# Mutating a helical minibinder against a HicB family antitoxin

The target was a Streptomyces HicB family antitoxin from a type II toxin-antitoxin system, possibly one domain of it: MSTYRVTARRSGDWWALEVPDLPGVHSQTKRLDRAASEAREAISLMLDVEADSIEVEVETQLPPEVREVLQAVARAHKAAEAAALQEREAMVRAASVLTQNLSQRDAGEVMGVSFQRISQLLKSNMSRPSVSRGKQKDRKEDQTRARRAAKRHVG

The starting design, our first lead, was a 68-residue minibinder: MSEKEKEIEELEKEIEKLEKRMDELVKIVMKLRKEMKKEESKPLRKEWFELREKRWKLNKKIIELEEQ

Modelled complex:
């Protein structure tokens, strides 16, 4: 099995394909997703070997300005993913801590989410069972009446 | 249609003709390989590469026209 590097460069409406290790082999395609198959076919014909014995790695070459813009998108996406993970972990921790002394309904009111969301967050906490199991719903009735009290008690 | 657009369209039609012949050559070469007649494929593979060179040059011409 032989692996070849294939460079794909945008040229007008076409992708120009070149194989650096086989200088006489170049091709083109309108669709970037067909670049690997086009290059494999050309290599197969140049070397007179079965295409199945050839692997290609297509490297897309973009102008520096375009590459910078795409890298900025990728960095922003990665940062957004990291922030979403941080938020999810913080929410799990908050739900776990709050339900040590509060009902799931009251914890949801404090966190601004449904009690169903609190239940989901607690299920995703894998490090330790919720401490609130020892407190189960003994005195929920008083907390139900004091619906707005949670915002003053958390401060 | 501008003169540039007409010229590009004509070049694209020629490229399509070349690609059609190139696809035909690949099919014949694959058939010859299946029949264990690889030596008979040599002139067809040579023609295929000649057509690719021609296609490459036509594509470069289109690019030059589009950049004008």
């Amino acid at each position: 099995m032989s692996t070849y590097r294939v460079t794909a460069r945008r040229s007008g409406d076409w992708w120009a394909l070149e194989v650096p290790d086989l200088p006489g082999v170049h091709s083109q395609t309108k669709r970037l997703d067909r670049a690997a198959s086009e290059a494999r076919e050309a290599i197969s014909l140049m070397l007179d070997v079965e295409a199945d014995s050839i692997e290609v790695e297509v490297e897309t070459q973009l102008p520096p300005e375009v590459r910078e813009v795409l890298q900025a998108v990728a960095r922003a996406h990665k940062a957004a993913e990291a922030a979403a993970l941080q938020e999810r972990e913080a929410m799990v921790r908050a739900a776990s801590v709050l339900t040590q002394n509060l009902s799931q309904r009251d914890a949801g009111e404090v966190m601004g989410v449904s009690f169903q969301r609190i239940s989901q967050l607690l299920k995703s906490n894998m490090s330790r069972p919720s401490v609130s199991r020892g407190k189960q719903k003994d005195r929920k009735e008083d907390q139900t009446r004091a619906r707005r009290a949670a915002k003053r008690h958390v401060g | 249609m501008s003169e540039k657009e007409k010229e590009i369209e004509e070049l694209e039609k020629e490229i399509e003709k070349l690609e059609k012949r190139m696809d035909e050559l690949v099919k014949i070469v694959m058939k010859l390989r299946k029949e264990m007649k690889k030596e008979e494929s040599k002139p067809l593979r040579k023609e295929w590469f000649e057509l690719r060179e021609k296609r490459w040059k036509l594509n470069k011409k289109i690019i030059e026209l589009e950049e004008q």

The site on the target combined a strand surface carrying Trp14, His26, Ser27 and Gln28 with a helix carrying Ala42, Ser44, Leu45 and Met46. An acidic loop, Asp48 to Glu50, followed that helix. Every structure and every effect on binding here came from computation rather than experiment. The starting design could not be placed on the target with confidence.

## R45W

We began with R45W, in the binder's second helix, and it was predicted to impair binding. A positive side chain became a bulky aromatic one, but neither design had a reliable pose to explain the loss.

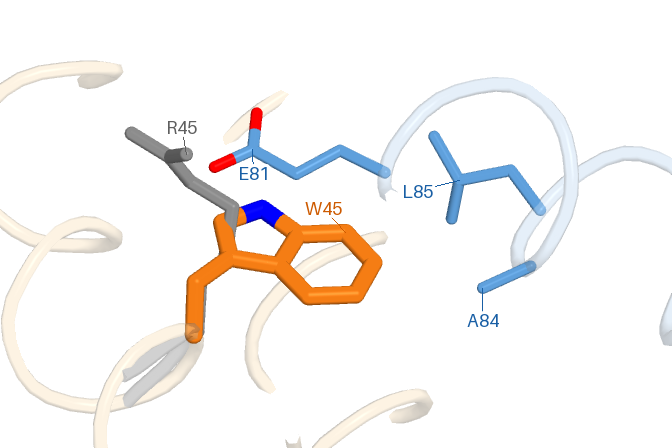
R45W, with the old binder laid onto the new pose, shows the old side chain in gray, the new in orange, and target Glu81, Ala84 and Leu85 in blue. Dashes in these pictures mark polar contacts in a single prediction; the discussion ignores those that don't recur across predictions.

## R33H and N59H

With R33H and N59H in place, modeled binding was worse than the current lead's. Each helix received a histidine, but the placement stayed uncertain and neither mutation could be singled out.

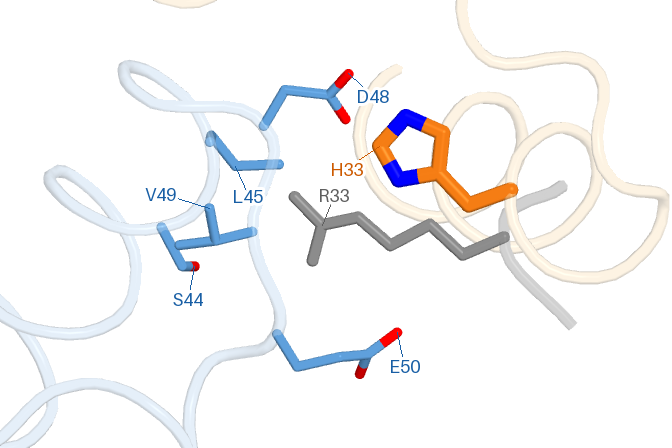
R33H appears with target Ser44, Leu45 and Asp48.

## R33Y and E66D

Installing R33Y and E66D gave what was expected to be an inferior binder. The first helix traded a charge for a ring, and an acid on the second was shortened. There were no trustworthy contacts to interpret.

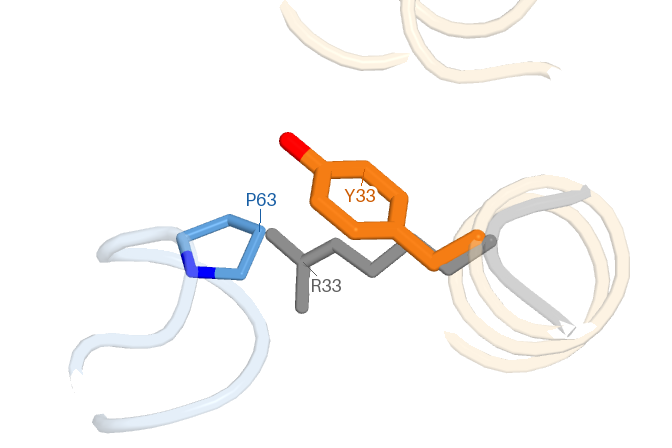
R33Y appears with target Pro63, the old binder laid onto the new pose.

## R33K

So here was the deal with R33K: it was predicted to bind worse. Lysine kept the charge but lacked arginine's branched hydrogen-bonding tip. Without a dependable pose, we could not tell whether that was the reason.

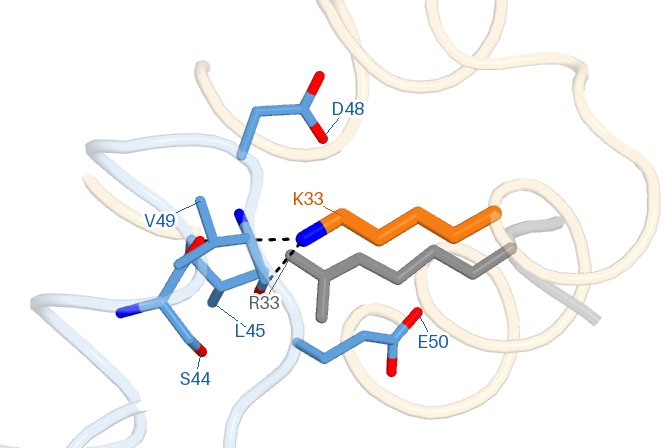
R33K is drawn with target Ser44, Asp48 and Val49.

## E19R and R33K

Next came E19R with R33K, which appeared in the model to impair binding. Reversing a charge elsewhere on the first helix did not rescue the lysine mutant, and the pose remained unresolved.

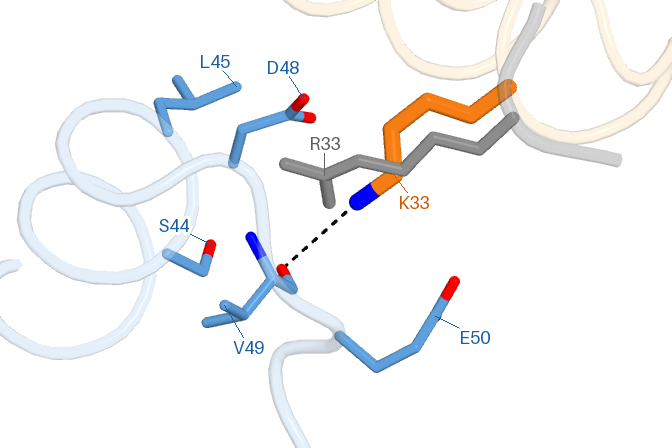
R33K is shown with target Ser44, Asp48 and Glu50.

## N59T

With N59T in place, the target was predicted to be engaged far better than by the current lead. Now we had a confident pose. Thr59, on the binder's second helix, rested against target Trp14 and hydrogen-bonded to target Gln28. Threonine offers a methyl beside a hydroxyl, which plausibly suited this meeting of a ring and an amide. This mutant became the current lead.

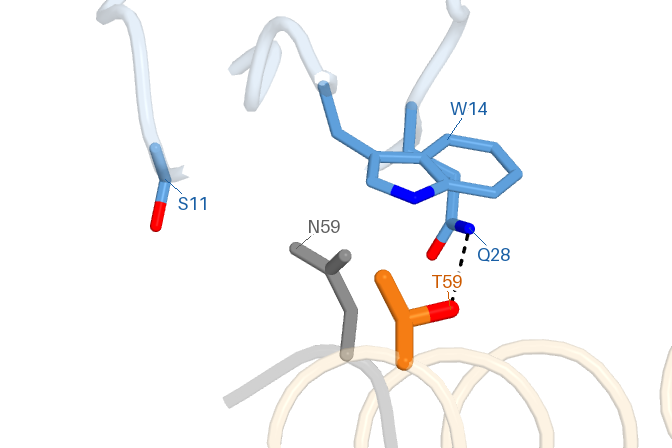
N59T appears with target Ser11, Trp14 and Gln28.

## R33M

With R33M installed, the binder was expected to be far inferior. In the lead, Arg33 reached from the first helix to form a salt bridge with target Asp48, and it hydrogen-bonded to the target's Ser44 side chain and Ser44 and Val49 backbone. Methionine cannot supply that polar network, which probably explains why the pose became uncertain.

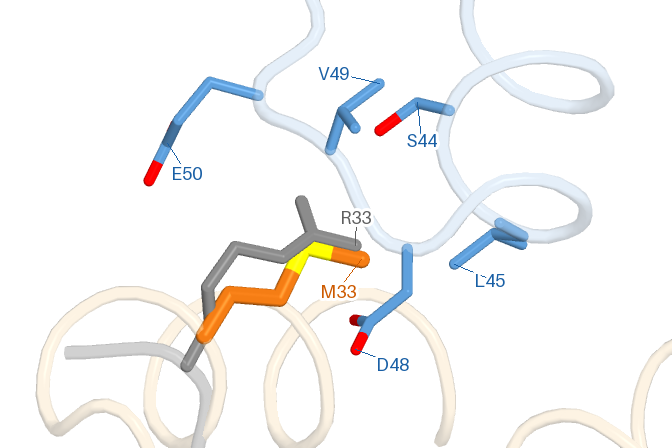
R33M is drawn with target Ser44, Asp48 and Val49.

## R45N

For R45N, the story was much worse predicted binding. Binder Arg45 had lain against target Leu45, hydrogen-bonded to its backbone and paired with target Asp48. The short, neutral asparagine presumably could not do those jobs, and the mutant had no reliable placement.

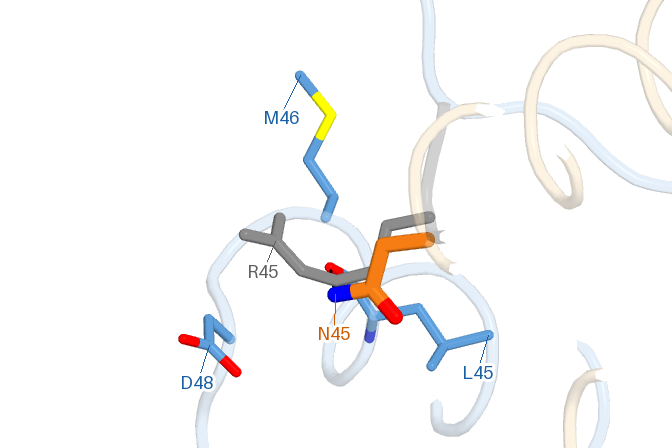
R45N appears with target Leu45, Met46 and Asp48.

## F49L

The next mutation modeled was F49L, and it appeared to impair binding. Phe49, on the binder's second helix, had covered target Leu45 and Met46, whereas leucine reached only Met46. Binder Lys38 gained a hydrogen bond to the target's Asp48 backbone, apparently too little to offset the smaller hydrophobic contact.

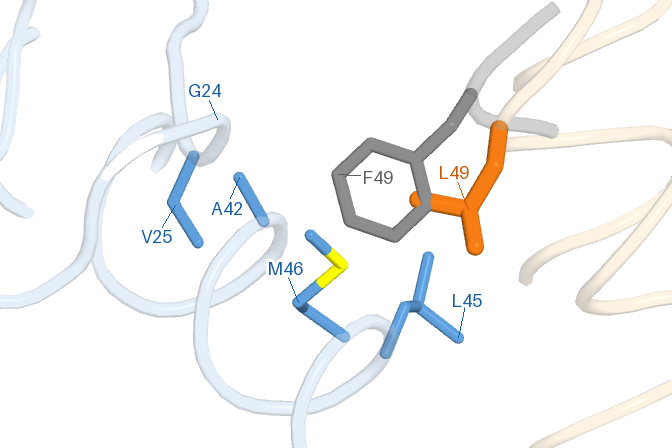
F49L is shown with target Ala42, Leu45 and Met46.

## K38R and K60Q

With K38R and K60Q in place, computed binding was better than the current lead's. On the second helix, Lys38 had only grazed target Asp48, but arginine made a salt bridge with it and hydrogen-bonded to its backbone. Binder Gln60 brushed target Ser11, where lysine had lacked a steady partner, and binder Glu12 gained a salt bridge to target Lys30. Arg38 offered a plausible explanation, but neither mutation was tested alone. Both were carried forward.

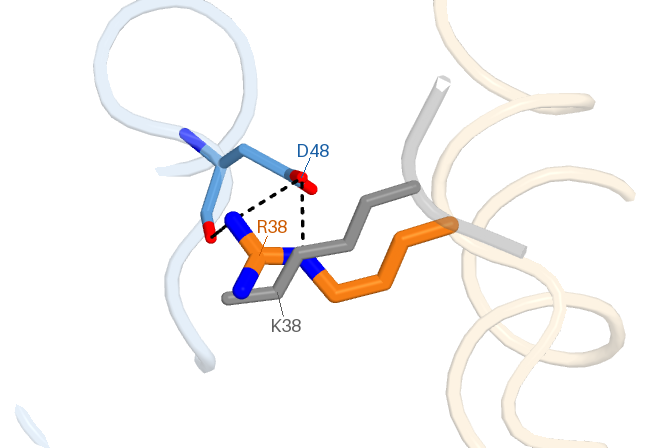
K38R appears with target Asp48.

## R52K and E66L

With R52K and E66L installed on the second helix, the binder was expected to be roughly equivalent. Binder Arg52 had hydrogen-bonded to the backbone of target Gly24 and His26. Lysine lost Gly24, but bonded to both backbone and side chain of His26 and touched target Ser27. E66L removed an acid near target Asp13. Elsewhere, binder Glu53 gained a hydrogen bond to target His26, while binder Glu12 lost its salt bridge. These changes may have cancelled out, and the lead stayed.

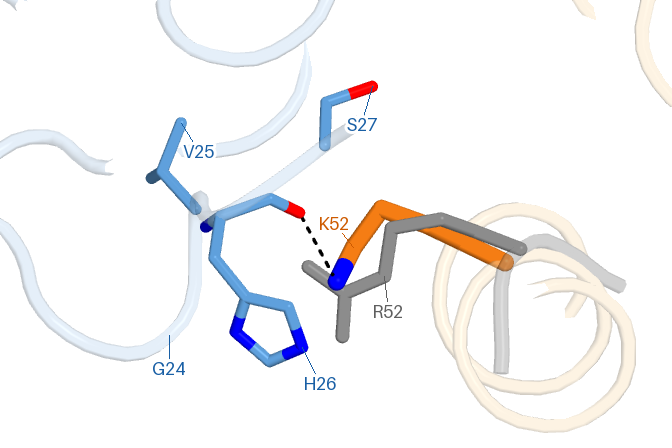
R52K is drawn with target Gly24, His26 and Ser27.

## R52D and R55S

Here was the deal with R52D and R55S: predicted binding was far worse. Binder Asp52 hydrogen-bonded to target His26 but lacked arginine's backbone bonds. One turn along, binder Arg55 had bonded to target Ser27 and leaned on target Gln28, while serine only bonded to Gln28. Binder Ile62 also lost touch with target Trp14. Shortening both side chains may have loosened the fit along the strands.

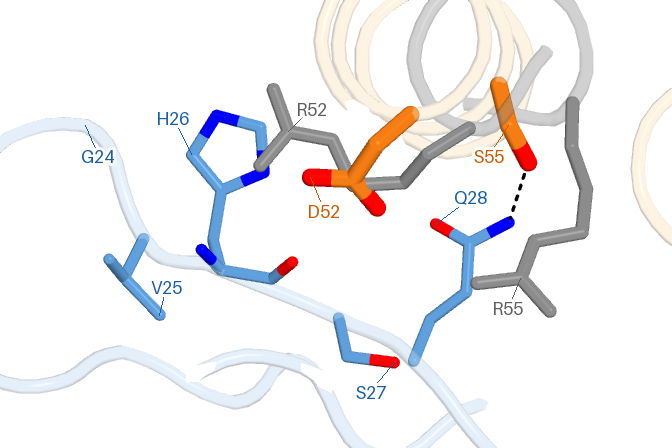
R52D and R55S appear with target His26, Ser27 and Gln28.

## F49Y

Then F49Y was modeled, and it appeared to impair binding. Tyrosine kept the ring's contacts with target Leu45 and Met46 and added hydrogen bonds to the target backbone at Ala42 and Met46. The contacts alone did not explain the loss. Perhaps burying a hydroxyl cost more than those bonds returned.

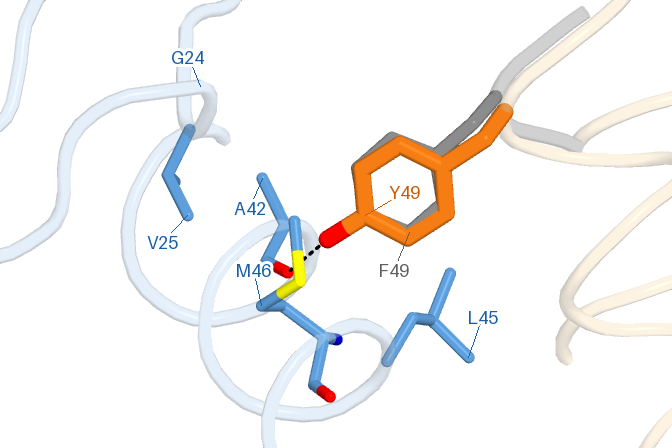
F49Y is shown with target Ala42, Leu45 and Met46.

## R52Q

With R52Q in place, the target was predicted to be engaged better than by the current lead. Glutamine gave up arginine's backbone bonds to target Gly24 and His26, lay against His26 and Ser27, and hydrogen-bonded to Gln28. A neutral amide of middling length may have fitted this strand better, even though binder Glu12 lost its salt bridge and binder Arg55 its bond to target Ser27. This mutant became the current lead.

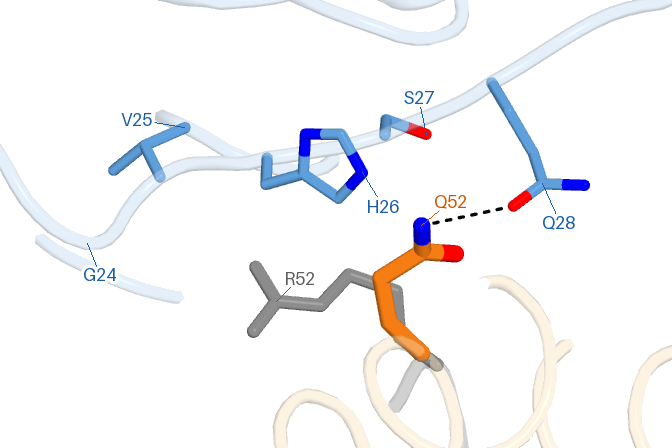
R52Q appears with target Gly24, His26, Ser27 and Gln28.

## V29E

Installing V29E made an inferior binder, by prediction. Like valine, the glutamate on the first helix touched target Leu45, but it brought a negative charge near target Asp48. Binder Arg33 also lost its hydrogen bonds to target Ser44 and paired with target Glu50. Both repulsion and the diverted arginine could have contributed.

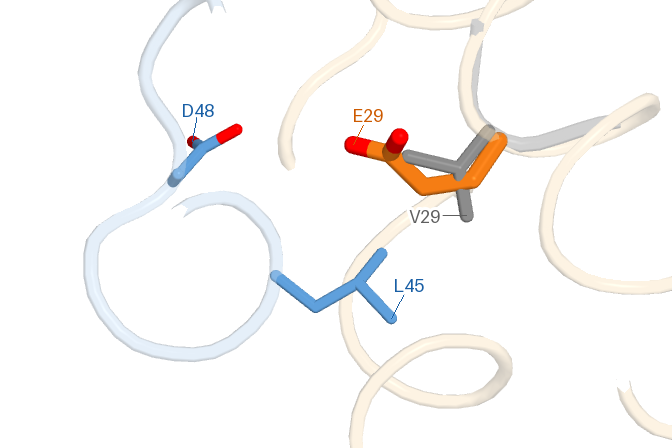
V29E is drawn with target Leu45 and Asp48.

## F49L in the Gln52 background

As for F49L in this lead, it was predicted to bind far worse. Binder Phe49 now spanned target Ala42, Leu45 and Met46, and leucine again kept only Met46. A new salt bridge from binder Arg38 to target Glu50 did not compensate, which suggested that the ring's breadth mattered.

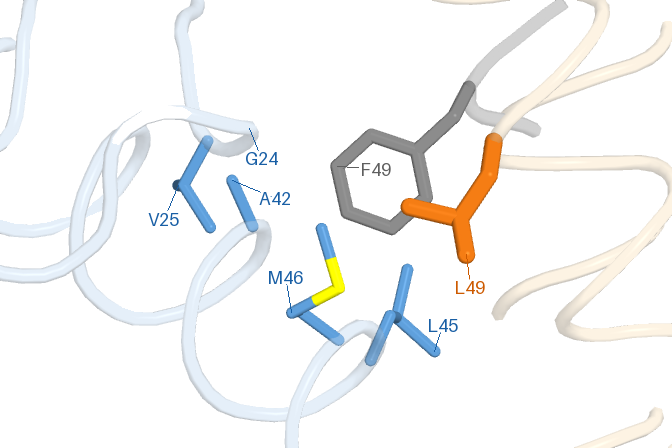
F49L appears with target Ala42, Leu45 and Met46.

## S41K and R55Q

The pair modeled next was S41K and R55Q, and it appeared to impair binding severely. Binder Ser41 had skimmed target Asp48, and binder Arg55 had rested on target Gln28. The mutant could not be placed reliably, so the cause remained unclear.

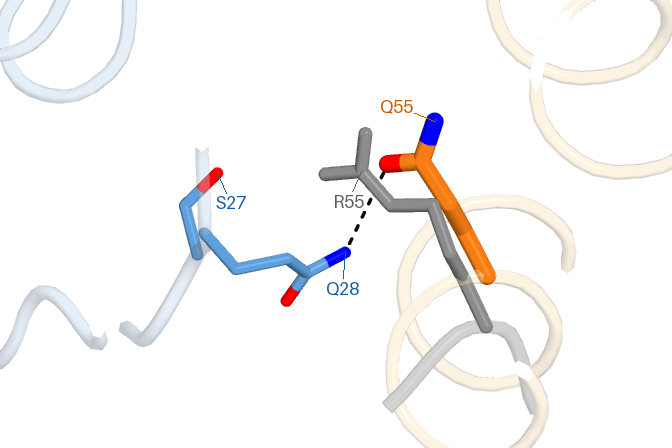
R55Q is shown with target Ser27 and Gln28.

## R45M and R55S

With R45M and R55S in place, computed binding was far worse than the current lead's. Methionine still touched target Leu45 but lost arginine's bond to that backbone and its salt bridge with target Asp48. Binder Ser55 hydrogen-bonded to target Gln28, where arginine had leaned against it. The pose shifted, and binder Arg38 lost its backbone bond too. A weaker hold on the acidic loop was a plausible cause, though R55S may have shared the blame.

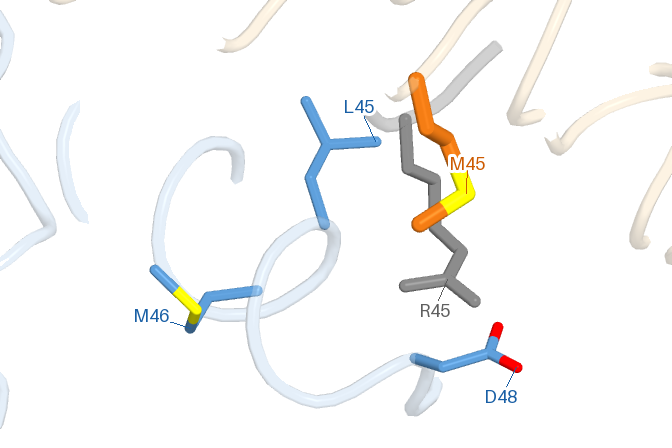
R45M appears with target Leu45, Met46 and Asp48.

## R38L and R45E

With R38L and R45E installed, the binder was expected to be far inferior. Both arginines had paired with target Asp48. Now binder Leu38 had no lasting contact, and binder Glu45, still touching target Leu45, set a like charge near Asp48. Binder Lys42 picked up a salt bridge to that aspartate, apparently an inadequate replacement.

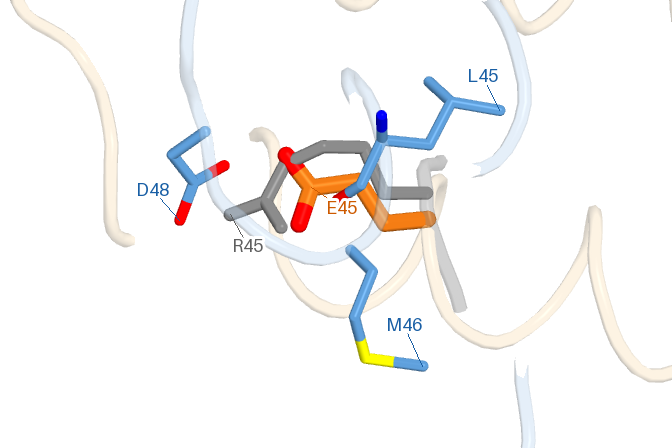
R45E is drawn with target Leu45, Met46 and Asp48.

## K38R, R52Q, N59T and K60Q together

The best design carried these four mutations and was predicted to bind far better than the start, in a confident pose: MSEKEKEIEELEKEIEKLEKRMDELVKIVMKLRKEMKREESKPLRKEWFELQEKRWKLTQKIIELEEQ

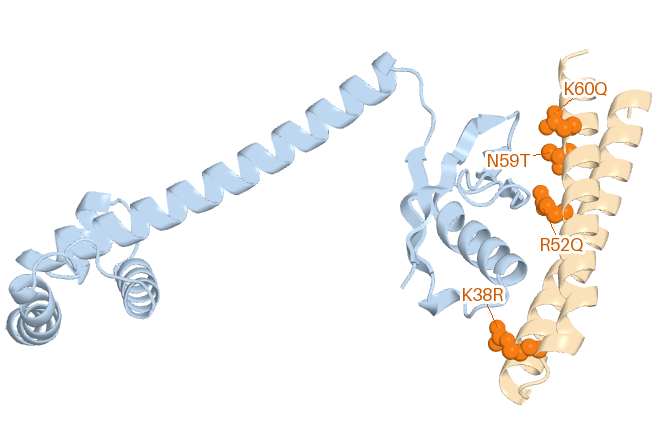
The whole final complex shows the target in pale blue, the binder in pale orange, and side chains that differ from the start as orange spheres.

So what did this target want? Around its Asp48, the predictions favored arginines at binder positions 33, 38 and 45, each combining a salt bridge with backbone hydrogen bonding. Single mutations supported Arg33 and Arg45, while position 38 was only ever changed alongside another.

Over the target's Ala42, Leu45 and Met46, they favored a broad nonpolar ring, binder Phe49, with Val29 and the untested Trp48 sharing that patch. Along the strands, they favored the binder's neutral Gln52 and compact Thr59, both hydrogen-bonded to target Gln28, with the threonine also against target Trp14. Binder Arg55 and Trp56 lay there too, although their individual contributions were never isolated.

The predictions argued against placing acids near target Asp48, replacing the arginines that held that loop, and either shrinking binder Phe49 or giving it a hydroxyl, even when new hydrogen bonds came with the change.